Engineer: The target is a serine protease from Rhodobacterales, possibly just one domain of it. The site is a helix and the loop that follows it, and the binder is a nanobody.

Target sequence: MRPFFLSILMLAGMPALADPMGLERVNALRDVQGLKPLVYDGRLAQAAQTHASDMAEHDYFSHKGRDGTDVGRRAAMAGYQWCFVAENIAKGQQSLDEVMTGWTDSPGHYRNMVDSRAEEMGLVQADSEVWVMVLGAPC

Starting nanobody: EVQLVESGGGLVQPGGSLRLSCAASGGTFSTNYMGWFRQAPGKEREFVAAIHSKFGVTAYADSVKGRFTISADNSKNTAYLQMNSLKPEDTAVYYCAKRVSLDSYDWGQGTLVTVSS

Folding the sequences together gives this model.
């Protein structure tokens, strides 16, 4: 295989650490807007996973969970004490590229990803086509 | 540390076009950000356009949206600014910028664009 001279992550001897899903993509949007990059947060990812799995398993599509929770409550239940929280959901896209394009082209979803208050994120895909991104900042 | 060399500036009539180039070399390229700023006489330097070269994501100042297009050629570490429908208000020294960190840029020497009849 050809050597990768641009970085250590393409060297065959050790796999690079996986970039958390979607983080680099959101941070590219934020970079051109002059915003601080987000940091991936496992608690926000857990809140996203819980909601994505629930929507996929029970075949519904809503920011409101079947238990009546919203994203703020789900984040708190995952142990995230937030002063800012927002959520993007999508259904039907088969790849990260498709879902990111759709969210970027949607003004409300785009605003969530480039909100200057956001500091952290999580993004998950459930089953084949349900996606949940949670953005937040602690108090 | 990063050397940035702008080219393509000049004198052009209103309504005309120019294409600026910015070639980056040397130093450490810790980000994918390439940007263009401009400074008219007696004014503060202002943002014009930026591109994230890995993903092709762009941003533009409102005053240039629809008229200017930023692009990048990663194989050459070069960014381009295609400037169409130029107006006298676009007259400025145009600076290329490479983001080094959130608050820090490397700057080129600038290239003068004059839009005048």
């Amino acid at each position: 295989m050809r050597p990768f001279f641009l970085s250590i992550l393409m060297l065959a001897g050790m796999p690079a650490l996986a970039d958390p899903m979607g983080l680099e993509r959101v941070n590219a949007l934020r970079d051109v807007q002059g915003l601080k990059p987000l940091v991936y947060d496992g608690r926000l990812a857990q809140a996203a996973q819980t909601h994505a799995s629930d929507m996929a398993e029970h075949d519904y599509f809503s920011h409101k969970g079947r238990d009546g929770t919203d994203v703020g409550r789900r984040a708190a239940m995952a142990g995230y004490q937030w002063c800012f929280v927002a959520e993007n959901i999508a259904k039907g896209q088969q790849s990260l590229d498709e879902v990111m394009t759709g969210w970027t082209d949607s003004p409300g979803h785009y605003r969530n990803m480039v909100d200057s208050r956001a500091e952290e994120m999580g993004l998950v895909q459930a089953d084949s086509e349900v996606w949940v991104m949670v953005l937040g900042a602690p108090c | 540390e990063v050397q940035l060399v702008e080219s393509g500036g000049g004198l052009v009539q209103p309504g005309g076009s120019l294409r600026l180039s910015c070639a980056a070399s040397g130093g450490t390229f810790s980000t994918n950000y390439m940007g263009w700023f401009r400074q008219a006489p007696g004014k503060e330097r202002e943002f014009v356009a930026a591109i994230h070269s890995k993903f092709g994501v762009t941003a533009y100042a409102d005053s240039v949206k629809g008229r200017f297009t930023i692009s990048a050629d990663n194989s050459k570490n070069t960014a381009y600014l295609q400037m169409n429908s130029l107006k006298p208000e676009d007259t400025a020294v145009y600076y290329c910028a490479k983001r080094v960190s959130l608050d820090s840029y490397d700057w080129g020497q600038g290239t003068l664009v004059t839009v005048s009849s």

Analyst: The target's helix presents Glu24, Arg25, Ala28, Leu29, Asp31, Val32 and Gln33, and its loop adds Gly34, Leu35 and Lys36. Numbering is sequential along each chain, with no antibody scheme, and residues are the binder's unless marked as the target's. Every structure here, like every gain, loss or tie, is computed rather than measured.

Engineer: The first round is A50S/K54Y/L102K. Ala50 rests against target Val32, Lys54 forms a salt bridge with target Glu24, and Leu102 touches target Lys36. True or false: this variant would outperform the start.

Analyst: False, it is predicted to bind far worse, with no reliable pose, so the start remains the working design. Losing the salt bridge and putting lysine beside lysine could both hurt, but their effects can't be separated.

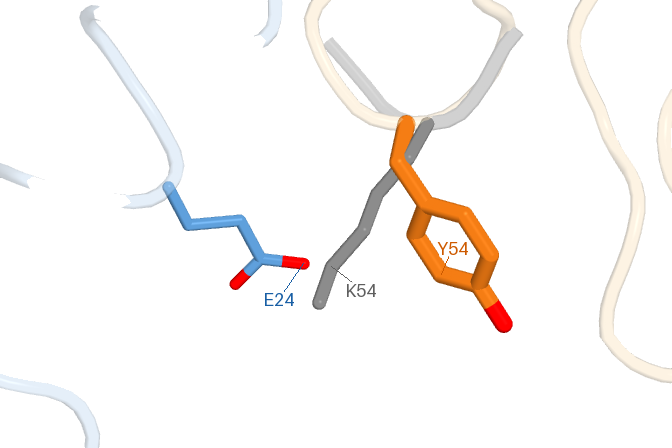
K54Y overlaid on the earlier pose near target Glu24, with the old side chain gray, the new one orange and target residues blue. Throughout, dashed lines are the polar contacts of just the one model drawn; the text counts only contacts that most of the models share.

Engineer: A50F/R99N changes Ala50 again, along with Arg99, which makes a salt bridge to target Asp31 and a hydrogen bond to its backbone. Tag it better, worse or tie.

Analyst: Worse by far in the prediction, with no dependable placement. Asparagine lacks arginine's charge and reach, and phenylalanine may crowd target Val32.

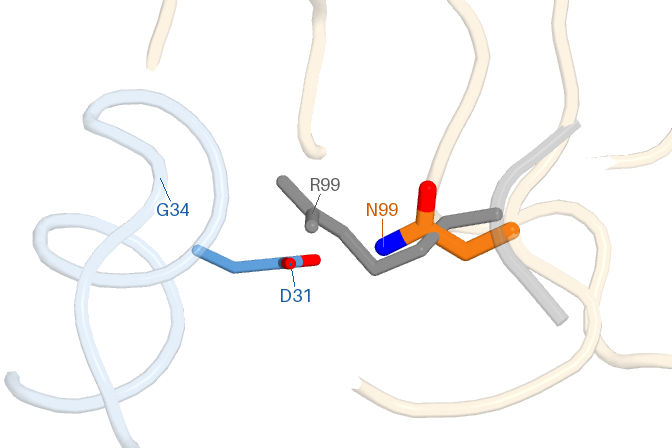
R99N overlaid on the earlier pose, with target Asp31 and Gly34.

Engineer: Y33N/A50L/R99K alters the same pair plus Tyr33, which lies against target Asp31 and Val32. Does it give the target a stronger partner?

Analyst: No, a much weaker one is predicted, and its contacts are uncertain. Keeping a positive charge at position 99 isn't enough in this combination, though either other substitution could be responsible.

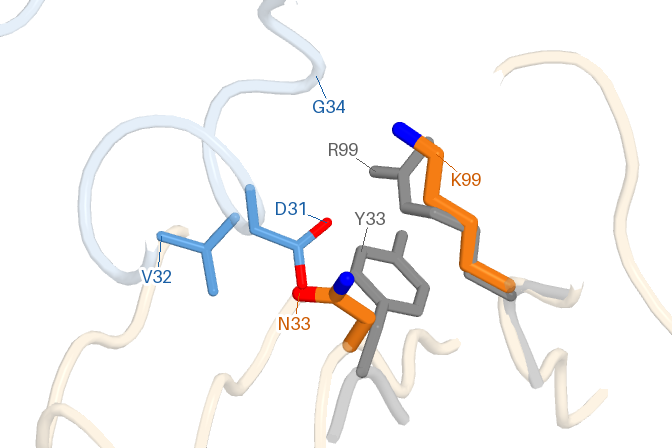
R99K and Y33N on the earlier pose, with target Asp31, Val32 and Gly34.

Engineer: V57L/R99Q replaces Arg99 and Val57, which sits on target Ala28, Leu29 and Val32. True or false: it would beat the working design.

Analyst: False, it is expected to fall far short, without a settled pose. Glutamine can't form the salt bridge, and leucine may fit that hydrophobic patch poorly.

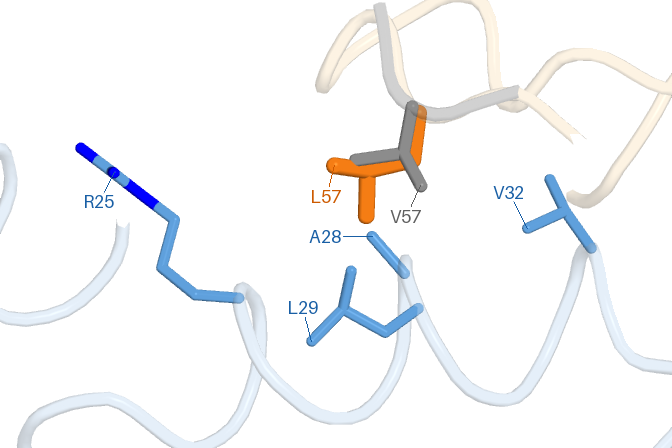
V57L on the earlier pose, with target Arg25, Ala28, Leu29 and Val32.

Engineer: I51Y/R99Y puts tyrosines in place of Arg99 and Ile51, which only grazes target Val32. Better, worse or tie?

Analyst: Much worse, as modelled, with no clear binding position. Lost charge pairing with target Asp31 and added bulk at position 51 are both plausible causes.

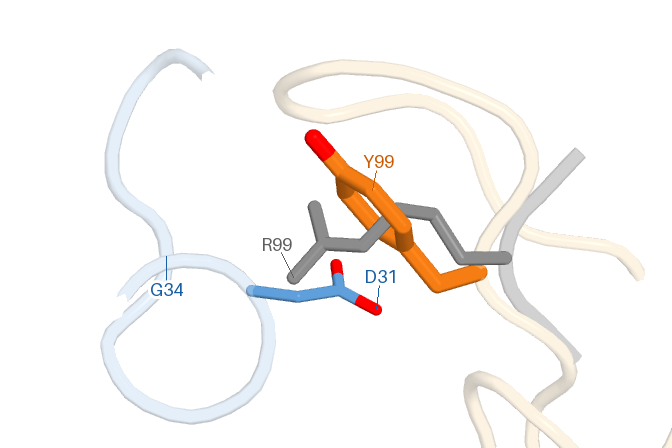
R99Y on the earlier pose, with target Asp31 and Gly34.

Engineer: F55G/V57S changes Val57 and Phe55, whose ring covers target Glu24, Arg25 and Ala28. Is this a stronger partner?

Analyst: No, predicted binding is far weaker, and no trustworthy pose emerges. Together these substitutions probably strip away too much of the nonpolar surface that meets the helix.

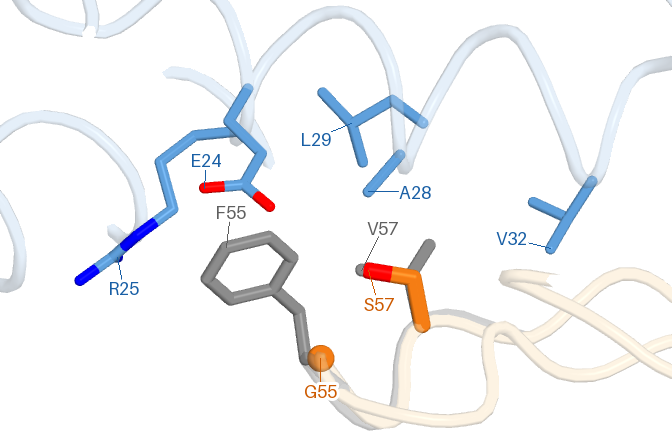
V57S and F55G on the earlier pose, with target Glu24, Arg25, Ala28, Leu29 and Val32.

Engineer: F29Y/G56S/Y105F changes a residue in each CDR loop, none in steady contact with the target. True or false: it would outperform the working design.

Analyst: True, it is predicted to bind better and becomes the working design. The new residues make no lasting contact either, but Leu102 now also reaches target Leu35. The loops may settle differently, though no single substitution can take the credit.

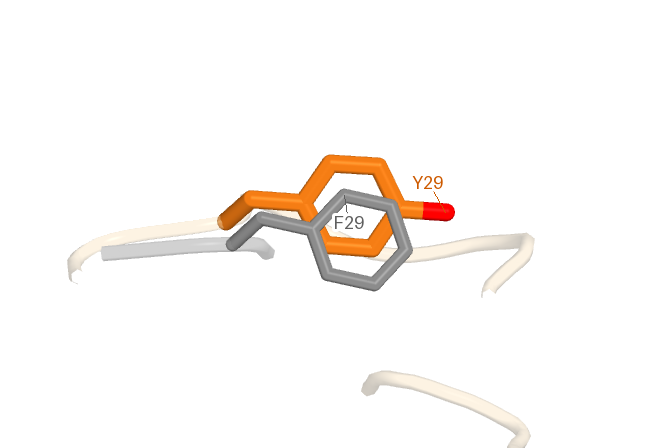
F29Y, with no target residue close enough to draw.

Engineer: V57I adds a carbon to the valine lying on target Ala28, Leu29 and Val32. Which tag: better, worse or tie?

Analyst: Worse in the prediction, so valine stays. Isoleucine touches the same residues, so the contacts don't explain the drop. The space may simply suit valine's size.

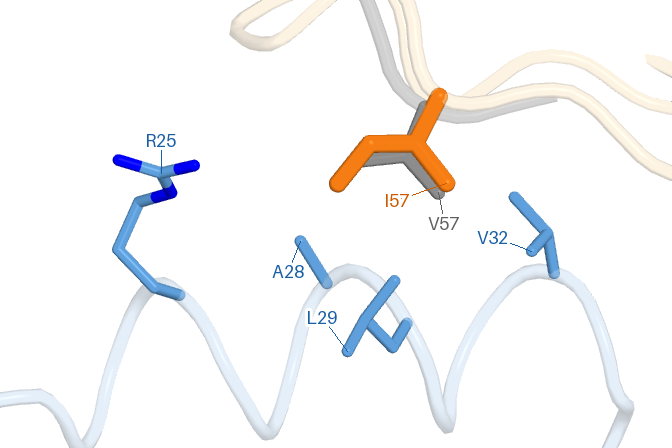
V57I with target Arg25, Ala28, Leu29 and Val32.

Engineer: I51V shortens the isoleucine that brushes target Val32. Does the target gain a stronger partner?

Analyst: No, an equivalent one is predicted, and Ile51 stays. Valine keeps the same glancing contact, so the extra carbon seems to contribute little.

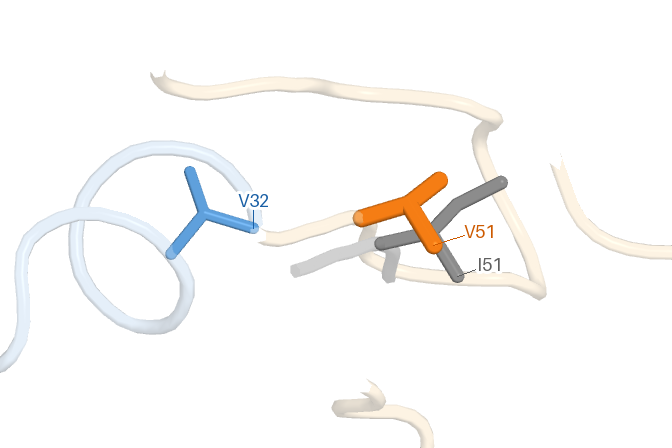
I51V with target Val32.

Engineer: H52F replaces a histidine nestled against target Ala28 and Asp31. True or false: it would bind better.

Analyst: False, computed binding is far worse, and the pose becomes unreliable. Histidine's smaller, polar ring probably suits the neighboring aspartate better than a purely hydrophobic one.

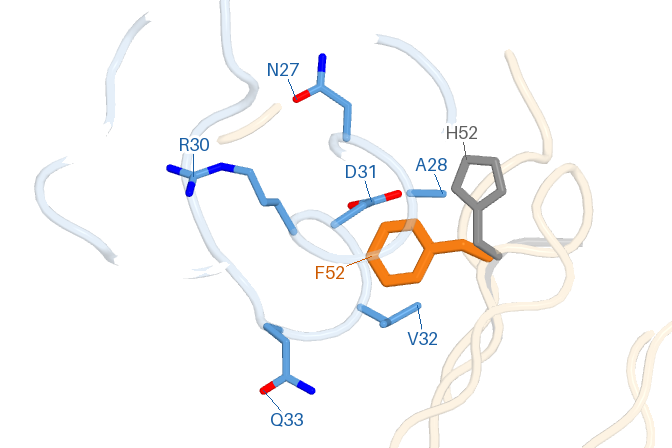
H52F on the earlier pose, with target residues including Ala28, Asp31 and Val32.

Engineer: Y33L/R99Y changes two residues that meet target Asp31, with Tyr33 also touching target Val32. Better, worse or tie?

Analyst: Worse by a wide predicted margin, with no credible pose. The ring at position 33 and the charge at position 99 go together, and either loss could matter.

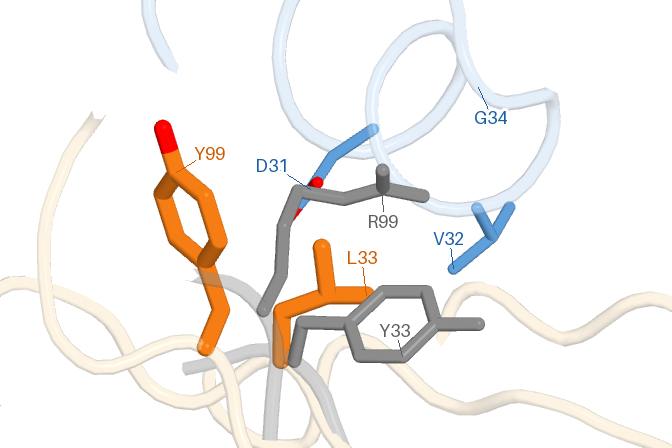
Y33L and R99Y on the earlier pose, with target Asp31, Val32 and Gly34.

Engineer: T31S removes a methyl group from the binder's Thr31, which has no stable target contact. Is that a stronger partner?

Analyst: Yes, a stronger one is predicted, and T31S joins the working design. Serine makes no steady contact either, so the effect may be indirect, perhaps through the shape of CDR1.

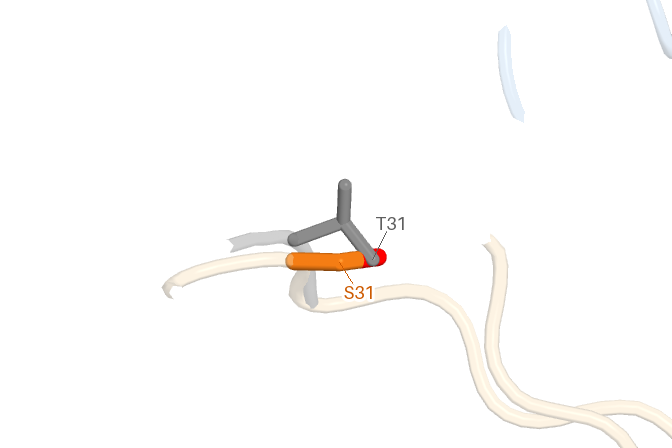
T31S, with no target residue near enough to show.

Engineer: This round is I51Y alone, at the isoleucine that skims target Val32. True or false: it would outperform the working design.

Analyst: False, it is expected to underperform badly, with no well-defined pose, even with Arg99 intact. Since valine is tolerated, a bulky ring here probably disturbs the packing that supports CDR2.

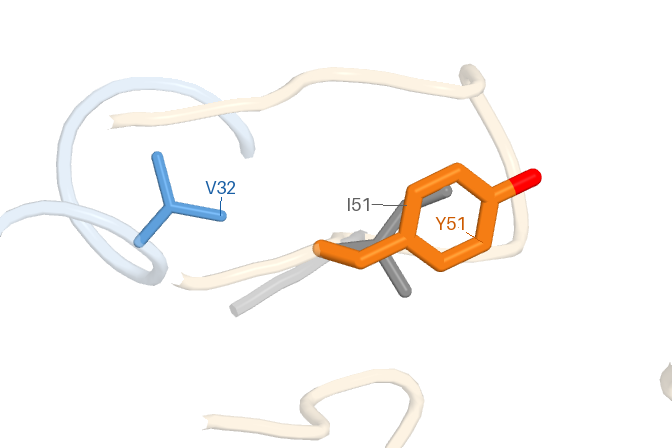
I51Y with target Val32.

Engineer: Y33F takes the hydroxyl off the ring resting on target Asp31 and Val32. Tag it better, worse or tie.

Analyst: A predicted tie, so Tyr33 stays. Phenylalanine keeps both contacts, suggesting that the ring matters more than the hydroxyl.

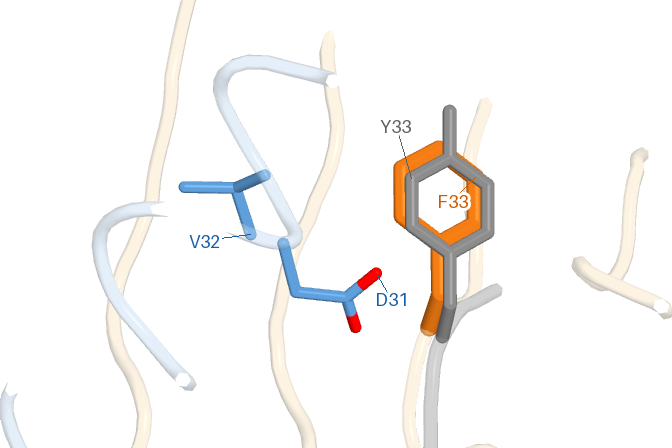
Y33F with target Asp31 and Val32.

Engineer: M34R/S53T changes Met34 in CDR1 and Ser53 in CDR2, neither consistently touching the target. Does it make a stronger partner?

Analyst: Yes, modelled binding improves, and both substitutions enter the working design. Neither new residue holds a target contact, so the interface doesn't explain the gain or show which one helps.

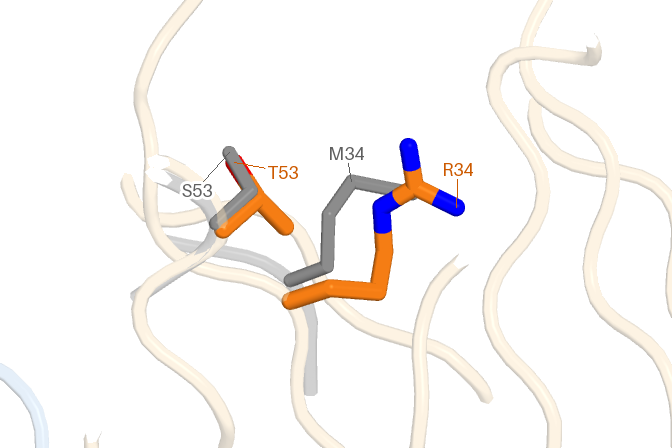
M34R and S53T, with no target residue close enough to draw.

Engineer: R99E reverses the charge of the arginine paired with target Asp31. True or false: it would beat the working design.

Analyst: False, it is predicted to do far worse, with no convincing pose. Glutamate can't make that salt bridge and probably repels the aspartate.

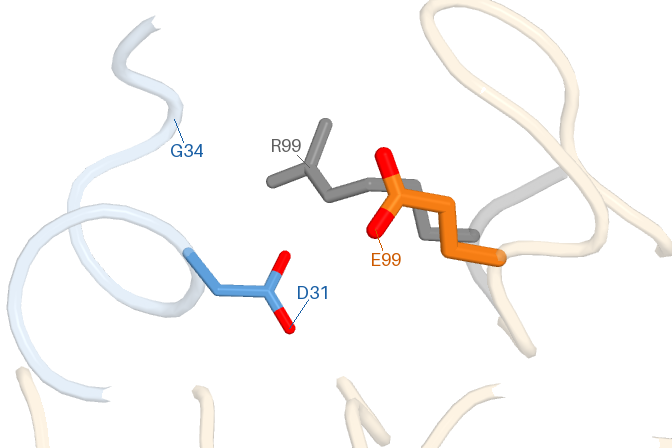
R99E on the earlier pose, with target Asp31 and Gly34.

Engineer: I51F/A59T changes Ile51, at the edge of target Val32, and Ala59, which sits against it. Better, worse or tie?

Analyst: Far worse by prediction, with the placement uncertain. Phenylalanine may be too bulky, as tyrosine seems to be, or threonine may crowd target Val32.

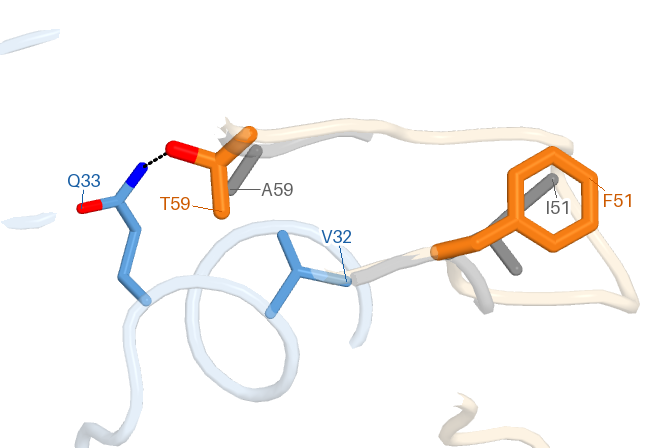
A59T and I51F with target Val32 and Gln33.

Engineer: Which design is best overall?

Analyst: The one carrying F29Y/T31S/M34R/S53T/G56S/Y105F. It is predicted to bind far better than the start, with a confidently modelled interface, although none of its substitutions steadily touches the target. Compared with the start, Leu102 adds target Leu35, and Val57 no longer rests on target Val32.

Its sequence: EVQLVESGGGLVQPGGSLRLSCAASGGTYSSNYRGWFRQAPGKEREFVAAIHTKFSVTAYADSVKGRFTISADNSKNTAYLQMNSLKPEDTAVYYCAKRVSLDSFDWGQGTLVTVSS

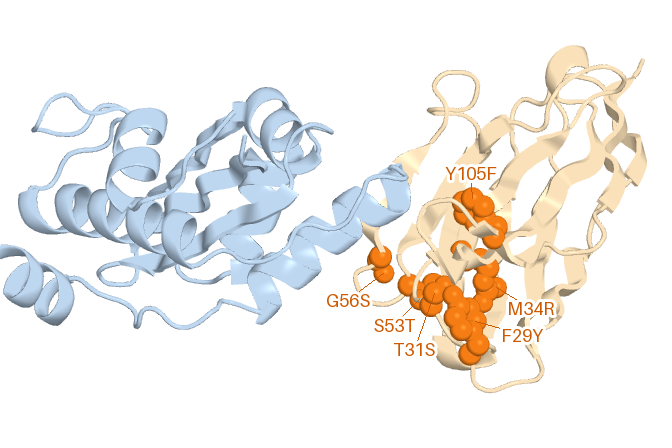
The whole final complex, with the target pale blue, the binder pale orange and side chains that differ from the start as orange spheres.

Engineer: What does this target want from a binder?

Analyst: The predictions favor positive charges facing the helix's acidic residues: Arg99 at target Asp31 and, on thinner evidence, Lys54 at target Glu24. Along the helix they favor histidine at position 52, tyrosine or phenylalanine at 33, and valine at 57. Phe55 on the helix, small Ala50 and Ala59 beside target Val32, and Leu102 on the target's loop complete the interface, though these change only in combinations, so their individual needs are less certain.

The predictions disfavor replacing Arg99, putting phenylalanine at 52, enlarging Val57, shrinking Phe55 and Val57 together, or placing an aromatic ring at 51, where isoleucine or valine fits. They favor keeping the contact residues and adjusting the loop positions around them.